# Fitting a minibinder to a bacterial hemoglobin

An arginine stands on a helix of this hemoglobin from Gammaproteobacteria, a positive charge in a site rich in isoleucines. Its tip can form salt bridges and hydrogen bonds, while its long stem offers a surface for packing.

The target sequence: MPTPPTYEEIENVIHVFYEKVMQHPQLGHFFARLENFAEHEKRIVDFWWISMGGKLEHPPKIDMIGKHIPLDIKQADLETWLALFSETLQQQLAEDKACYWMDKVRVIAARLKQIIIDKQPLGVQIK

The starting binder, 73 residues long: SYMKRIMEKMTLQELYDFDAGLAKIVIRLLRRWDRLKAEGAPQEEIERTKRELFLWAEFNDIAEQLIIEKENQ

The two are predicted to dock like this:
Amino acid sequence: MPTPPTYEEIENVIHVFYEKVMQHPQLGHFFARLENFAEHEKRIVDFWWISMGGKLEHPPKIDMIGKHIPLDIKQADLETWLALFSETLQQQLAEDKACYWMDKVRVIAARLKQIIIDKQPLGVQIK
Amino acid sequence: SYMKRIMEKMTLQELYDFDAGLAKIVIRLLRRWDRLKAEGAPQEEIERTKRELFLWAEFNDIAEQLIIEKENQ
């Protein structure tokens, strides 16, 4: 049974990931317009905390679909992001916690891909 | 908002179904926005479609948030 990470473990993973992704030759440009980086990082940490069953008095507003629309993300970008995030999880967490979190990531990524990349509402593509 | 209050009264299965419907609307608007830009449509029409798209995307994001909350209690 996978064990969810602690809040502090989430903070560390997100911080390390953002250091990597902002310098990434393929992905970095998607994050070039970030201002108030500490506030952005906190919203991401809080989002993942809530997604894993954590409790917050003032949960963040989710802005997953809307914020990604103007970015023009391609399939290859999503694949690279997933690989980088998975690598970060494996480096920073015990295997069971990394797997627990990565399972959540894959569900959200599949939804984002369906809407933003494939643009396929009934897109049952048999692969 | 009024839409959020309606969704808060739904069961989890009703929310999944509603979320799928919202996604269809968002995707239709995305395809239209892409088409209008590619055709060089009047800027006013492109901007109106963009505003509609982001409104429905906001509803879709609210549905996603409520699904997470109901799945986690």
């Amino acid at each position: 049974m996978p064990t969810p990470p602690t809040y502090e473990e989430i903070e560390n993973v997100i911080h390390v990931f953002y250091e990597k992704v902002m310098q990434h030759p393929q992905l970095g440009h998607f994050f070039a317009r970030l201002e108030n980086f500490a506030e952005h990082e906190k919203r991401i940490v809080d989002f993942w905390w809530i997604s894993m069953g954590g409790k917050l008095e003032h949960p963040p507003k989710i802005d997953m679909i809307g914020k990604h629309i103007p970015l023009d993300i391609k399939q290859a970008d999503l694949e690279t992001w997933l690989a980088l995030f998975s690598e970060t999880l494996q480096q920073q967490l015990a295997e069971d916690k990394a797997c627990y979190w990565m399972d959540k990531v894959r569900v959200i990524a599949a939804r984002l891909k369906q809407i933003i990349i494939d643009k396929q509402p009934l897109g049952v593509q048999i692969k | 908002s009024y839409m959020k209050r309606i969704m808060e009264k739904m069961t989890l299965q009703e929310l999944y179904d509603f979320d799928a419907g919202l996604a269809k609307i968002v995707i239709r608007l995305l395809r239209r926005w892409d088409r209008l830009k590619a055709e060089g449509a009047p800027q006013e029409e492109i901007e109106r479609t963009k505003r509609e798209l982001f409104l429905w995307a906001e509803f879709n994001d609210i549905a996603e948030q409520l699904i997470i909350e109901k799945e986690n209690q």

All structures and outcomes here are computed predictions, so experiments might tell a different story.

That arginine is the target's Arg111. The binder meets the site with its second and third helices. Each trial mutates the parent sequence, meaning the best binder so far, and is compared with it.

## 1. Lys24 to Val

Should we worry about Lys24 to Val, or welcome it?

Prediction: Worry, because binding worsens sharply. On the binder's second helix, Lys24 rests against target Pro121. With valine, no reliable bound arrangement emerges. The short, branched side chain may lack the reach, and it also suits helices less well. Lysine stays.

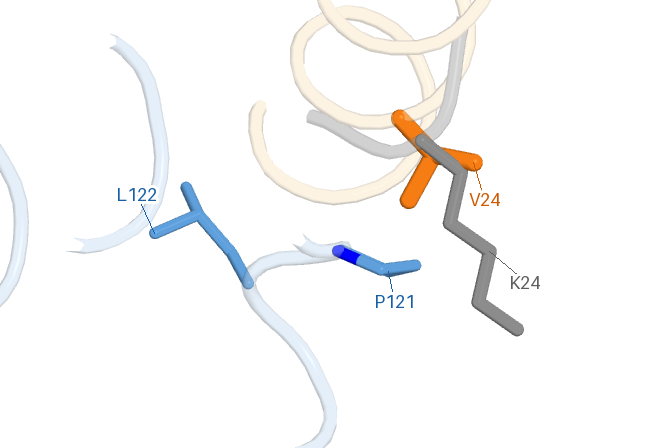
Lys24 to Val near target Pro121 and Leu122, with the old side chain gray, the new one orange and target residues blue. These views use one predicted model apiece and draw its polar contacts as dashes; the description keeps to bonds found in a majority of the models.

## 2. Gln65 to Lys

What is the verdict on Gln65 to Lys?

Prediction: Very unfavourable. Gln65, on the binder's third helix, touches target Ile62, whereas the lysine variant cannot be placed on the target with confidence. Repulsion from the target's nearby Lys61 is one possible cause. The mutation is dropped.

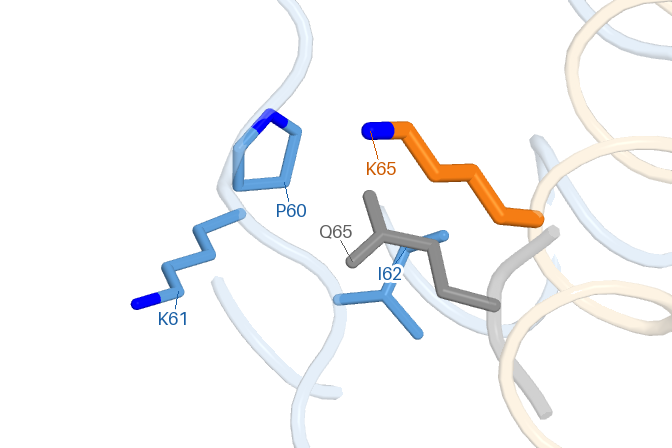
Gln65 to Lys beside target Pro60, Lys61 and Ile62.

## 3. Glu64 to Phe

Does Glu64 to Phe help, hurt or make no difference?

Prediction: It helps. This third-helix position trades a salt bridge with target Arg111 for packing against both that arginine and target Ile108. The ring probably covers this partly greasy surface better than a carboxylate can.

Elsewhere, binder Ala57 reaches target Ile65, and a backbone hydrogen bond to Arg111 passes from binder Asp19 to binder Asn60. The binder's Asp61 loses its bond to target Gly66. Phe64 joins the parent sequence.

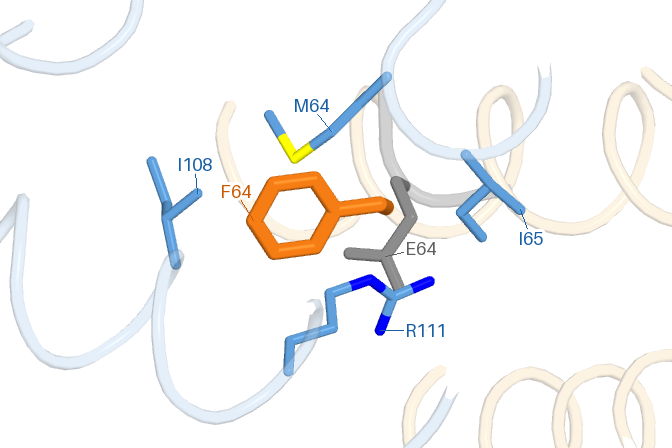
Glu64 to Phe among target Met64, Ile65, Ile108 and Arg111.

## 4. Leu30 to Phe, Phe54 to Tyr and Ala57 to Gly

Are Leu30 to Phe, Phe54 to Tyr and Ala57 to Gly together good or bad news?

Prediction: Good news, as binding improves. On the second helix, Phe30 keeps leucine's contacts with target Ile69 and Lys119 and exchanges target Ile115 for Ile116. On the third, Tyr54 retains target Gly66 and Ile69 but loses Pro70, while Gly57 only grazes target Ile65, where alanine packed.

All three are carried forward, though this trial alone cannot divide the credit.

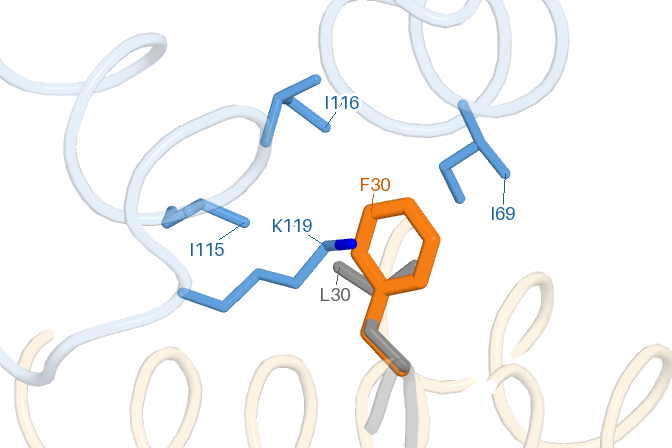
Leu30 to Phe among target Ile69, Ile115, Ile116 and Lys119.

## 5. Asn60 to Tyr

With Asn60 to Tyr, does the binder hold on as well as before?

Prediction: Yes, and even better. On the third helix, Asn60 touches target Ile65 and hydrogen-bonds to Arg111. Tyrosine keeps the Ile65 contact and the backbone bond to Arg111, while its side chain now lies against target Arg111 and Ile115 and hydrogen-bonds to Gln114.

A broad ring with a polar tip seems well matched to this mixed surface. Tyr60 enters the parent sequence.

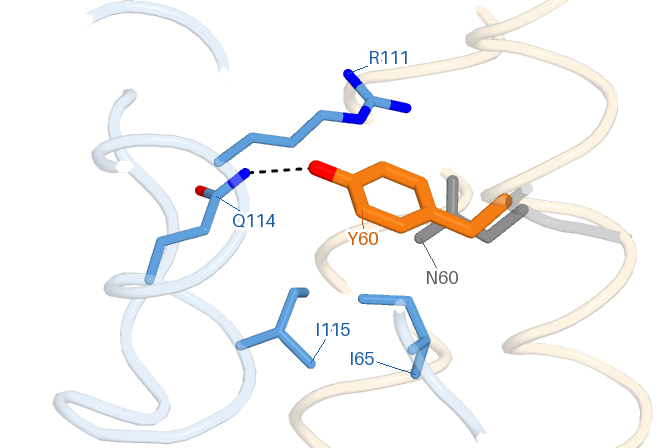
Asn60 to Tyr with target Ile65, Arg111, Gln114 and Ile115.

## 6. Arg31 to Trp

Is Arg31 to Trp cause for concern or for optimism?

Prediction: Concern, as binding weakens. Arg31, on the binder's second helix, leans on target Lys119 and hydrogen-bonds to its backbone. Tryptophan does both too, so the contacts do not explain the loss. Arginine stays.

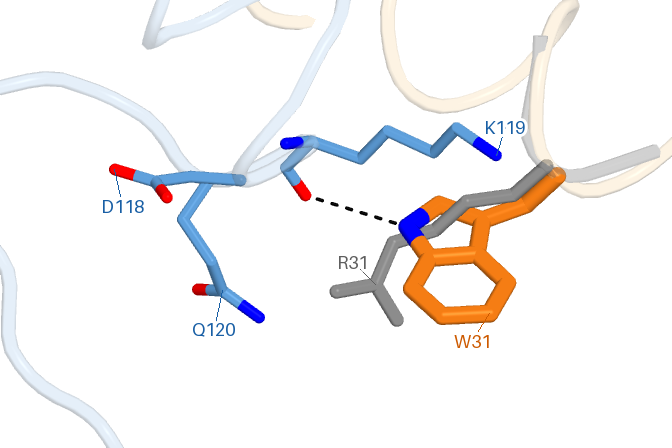
Arg31 to Trp beside target Asp118, Lys119 and Gln120.

## 7. Arg31 to Glu

What verdict does Arg31 to Glu earn?

Prediction: Unfavourable, with binding going down. Glutamate still touches target Lys119 but loses the bond to its backbone. Since tryptophan keeps that bond and also suffers, arginine's positive charge may matter, perhaps because target Asp118 is nearby. The parent sequence is unchanged.

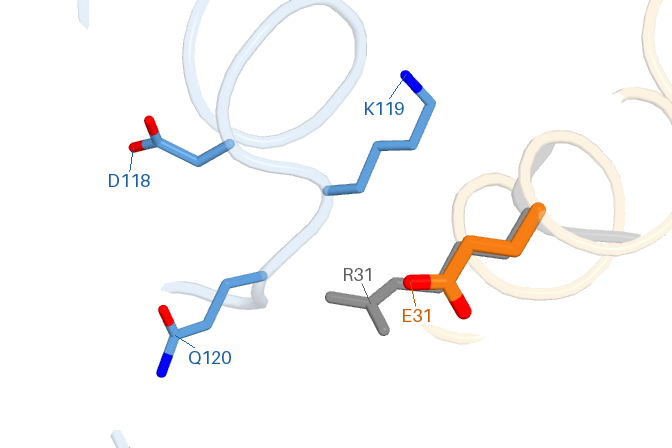
Arg31 to Glu beside target Asp118, Lys119 and Gln120.

## 8. Asp19 to Gln

How does Asp19 to Gln rate: helpful, harmful or neutral?

Prediction: Harmful. The second helix's Asp19 forms a salt bridge with target Arg111, which uncharged glutamine hardly reaches. Binder Tyr60 also loses its backbone bond to that arginine. Binder Phe64 gains contacts with target Phe47 and Ile62, but these apparently do not compensate. Aspartate stays.

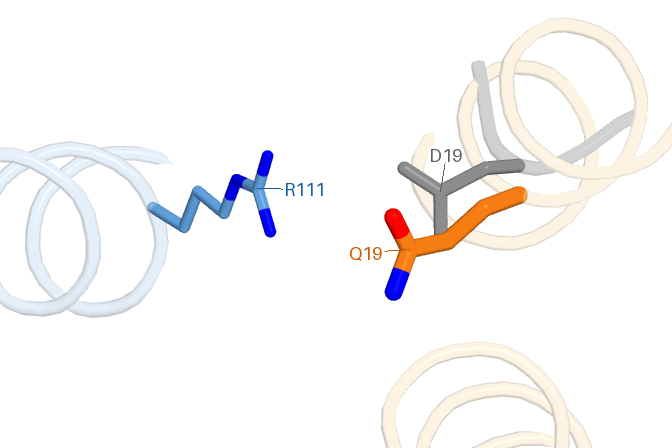
Asp19 to Gln next to target Arg111.

## 9. Gln65 to Ile

Is Gln65 to Ile good or bad news for binding?

Prediction: Neither. Isoleucine keeps the contact with target Ile62 and adds target Ile50. Meanwhile, binder Asp61 loses some packing and binder Asn72 loses its bond to the backbone of target Ile50. The gains and losses may cancel, and the parent sequence keeps glutamine.

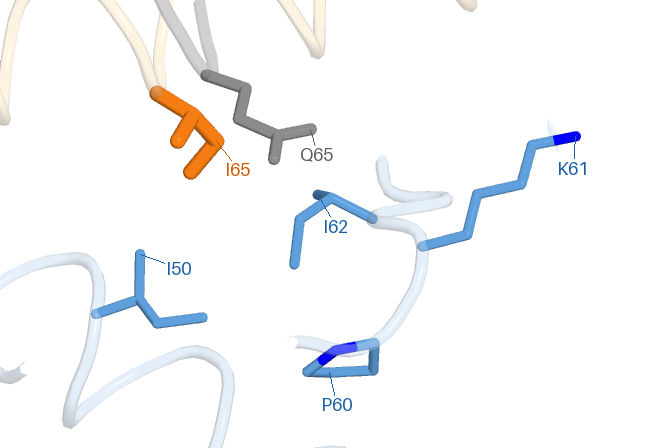
Gln65 to Ile among target Ile50, Pro60, Lys61 and Ile62.

## 10. Lys24 to Arg

Does the Lys24 to Arg variant grip the target as well as its parent?

Prediction: Yes, about as well. Arginine rests on target Pro121 just as lysine does. Together with the valine result, this suggests that a long, positively charged side chain suits the position. With no clear gain, lysine remains.

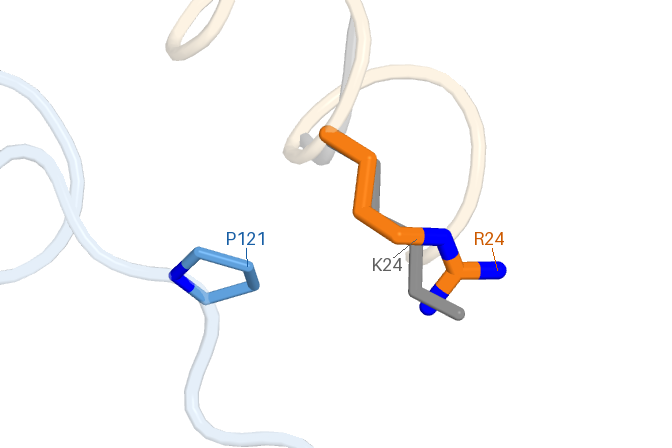
Lys24 to Arg beside target Pro121.

## 11. Asp61 to Glu

Should Asp61 to Glu worry us or please us?

Prediction: It should worry us, since binding becomes far worse. From the third helix, Asp61 nestles against the target stretch from Ile62 to Ile65, hydrogen-bonding to the backbone of target Met64 and Ile65 despite the like charge of target Asp63.

Glutamate makes the same contacts, so they leave the drop unexplained. Its extra carbon may be hard to accommodate without strain. Aspartate is retained.

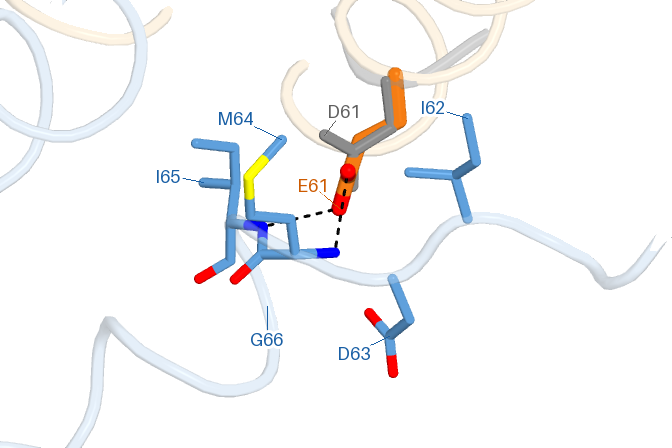
Asp61 to Glu along target Ile62, Asp63, Met64, Ile65 and Gly66.

## 12. Arg31 to Tyr

How should we judge Arg31 to Tyr?

Prediction: Unfavourably, as binding falls. Tyrosine gives up both the packing and the hydrogen bond with target Lys119 and finds no lasting replacement. Like tryptophan and glutamate, it also removes a positive charge that may be useful here. Arginine stays again.

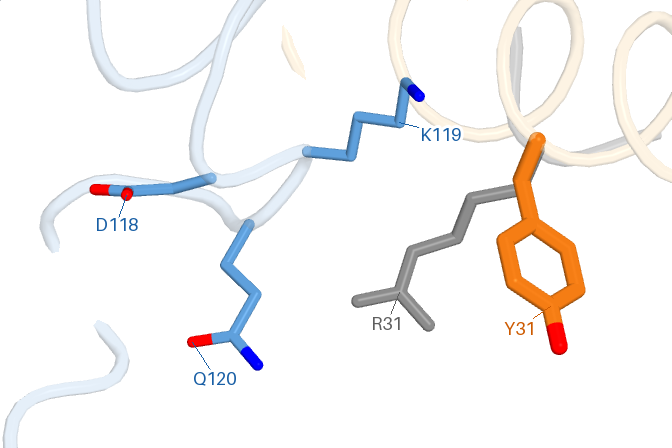
Arg31 to Tyr near target Asp118, Lys119 and Gln120.

## 13. Ala23 to Tyr, Ile27 to Met and Tyr60 to Asp

Do Ala23 to Tyr, Ile27 to Met and Tyr60 to Asp together help, hurt or change nothing?

Prediction: They hurt badly. In the parent sequence, Ala23 skims target Gln114 and Ile115, and Ile27 sits against target Ile115, Lys119, Gln120 and Pro121. Binder Tyr60 spans target Ile65, Arg111 and Ile115.

The variant yields no convincing complex and is discarded. Crowding along the second helix or loss of the ring at position 60 could be responsible, but the effects cannot be separated.

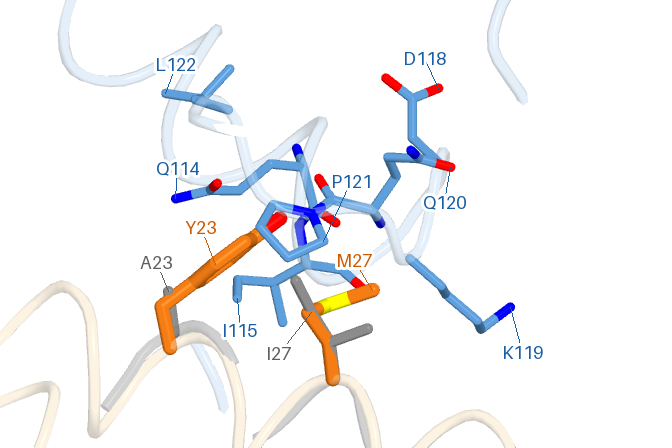
Ile27 to Met and Ala23 to Tyr, laid onto the parent's pose, near target Gln114, Ile115 and Asp118 through Leu122.

## 14. Tyr60 to Val

Does Tyr60 to Val bring good or bad news?

Prediction: Bad news, as binding declines. Valine keeps only the contact with target Ile65, losing tyrosine's interactions with target Arg111, Gln114 and Ile115. Binder Phe64 also slips off Arg111. This supports the idea that tyrosine's reach and hydrogen bonding matter, and it stays.

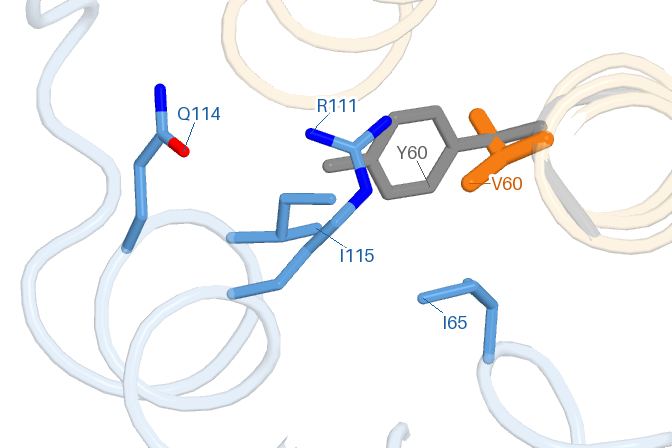
Tyr60 to Val with target Ile65, Arg111, Gln114 and Ile115.

## 15. Val26 to Leu, Glu58 to Leu and Phe64 to Tyr

With Val26 to Leu, Glu58 to Leu and Phe64 to Tyr, does the binder hold on as well?

Prediction: No, far less well, and it sits differently. Binder position 26 moves from target Ile115 to Met64. Position 58 exchanges its salt bridge with target Lys61 for packing against Arg111 and Ile115. Position 64 leaves target Ile108 and Arg111 for Lys67 and Leu71.

No single mutation can be blamed for the rearrangement, and none is kept.

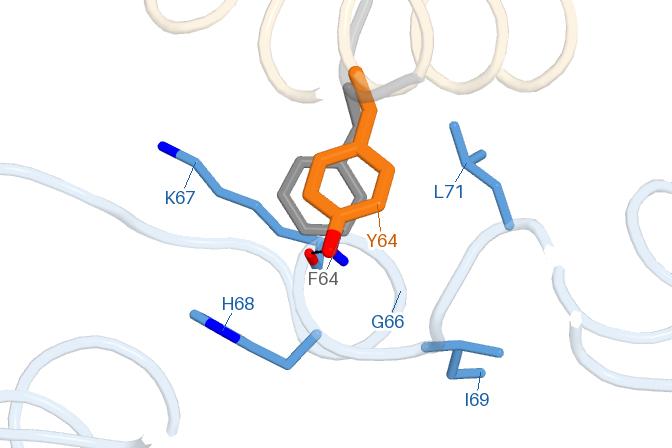
Phe64 to Tyr, with the old binder laid onto the new pose, near target Gly66, Lys67, His68, Ile69 and Leu71.

## 16. Phe30 to Leu

Should we be wary of Phe30 to Leu, or glad of it?

Prediction: Wary, because binding worsens. Leucine still meets target Ile115 and Lys119 but misses Ile69 and Ile116, which the ring reaches. This reversal isolates one mutation from trial 4 and indicates that Phe30 contributes in its own right, probably by bridging those isoleucines. Phenylalanine stays.

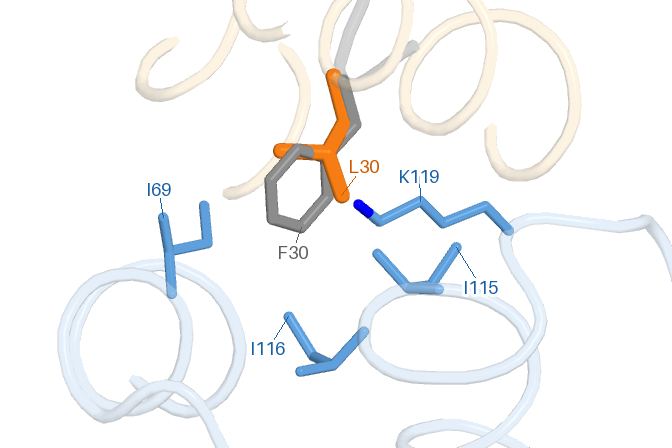
Phe30 to Leu among target Ile69, Ile115, Ile116 and Lys119.

## What this target wants

The best design comes from trial 5 and is predicted to bind far better than the start. It carries Leu30 to Phe, Phe54 to Tyr, Ala57 to Gly, Asn60 to Tyr and Glu64 to Phe.

Its sequence: SYMKRIMEKMTLQELYDFDAGLAKIVIRLFRRWDRLKAEGAPQEEIERTKRELYLWGEFYDIAFQLIIEKENQ

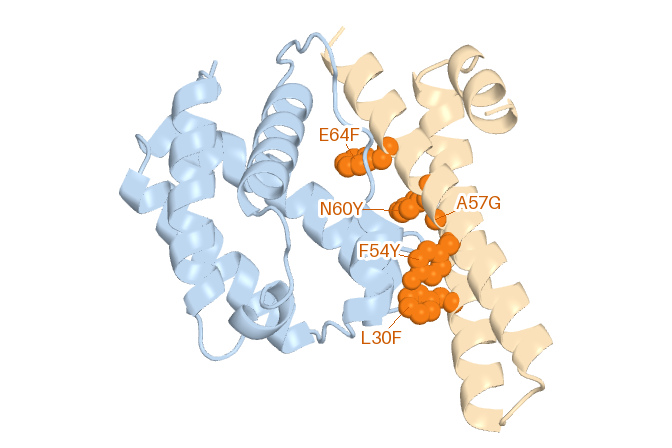
The final complex, with the target pale blue, the binder pale orange and side chains that differ from the start as orange spheres.

The predictions favor aromatic rings over the target's isoleucines and around its Arg111. Binder Phe30 spans target Ile69, Ile115 and Ile116, while binder Tyr60 and Phe64 both lie against the arginine. The separate value of binder Tyr54 and Gly57 remains unknown.

Around those rings, the predictions favor particular polar residues on the binder: Asp19 to pair with target Arg111, Arg31 at the backbone of target Lys119, and the short Asp61 at the backbone of target Met64 and Ile65. Binder position 24 accepts lysine or arginine, and position 65 accepts glutamine or isoleucine.

They argue against shrinking the side chains at binder positions 30 and 60 or removing the charges at 19 and 31. Among single mutations, the largest predicted losses come from valine at 24, lysine at 65 and glutamate at 61.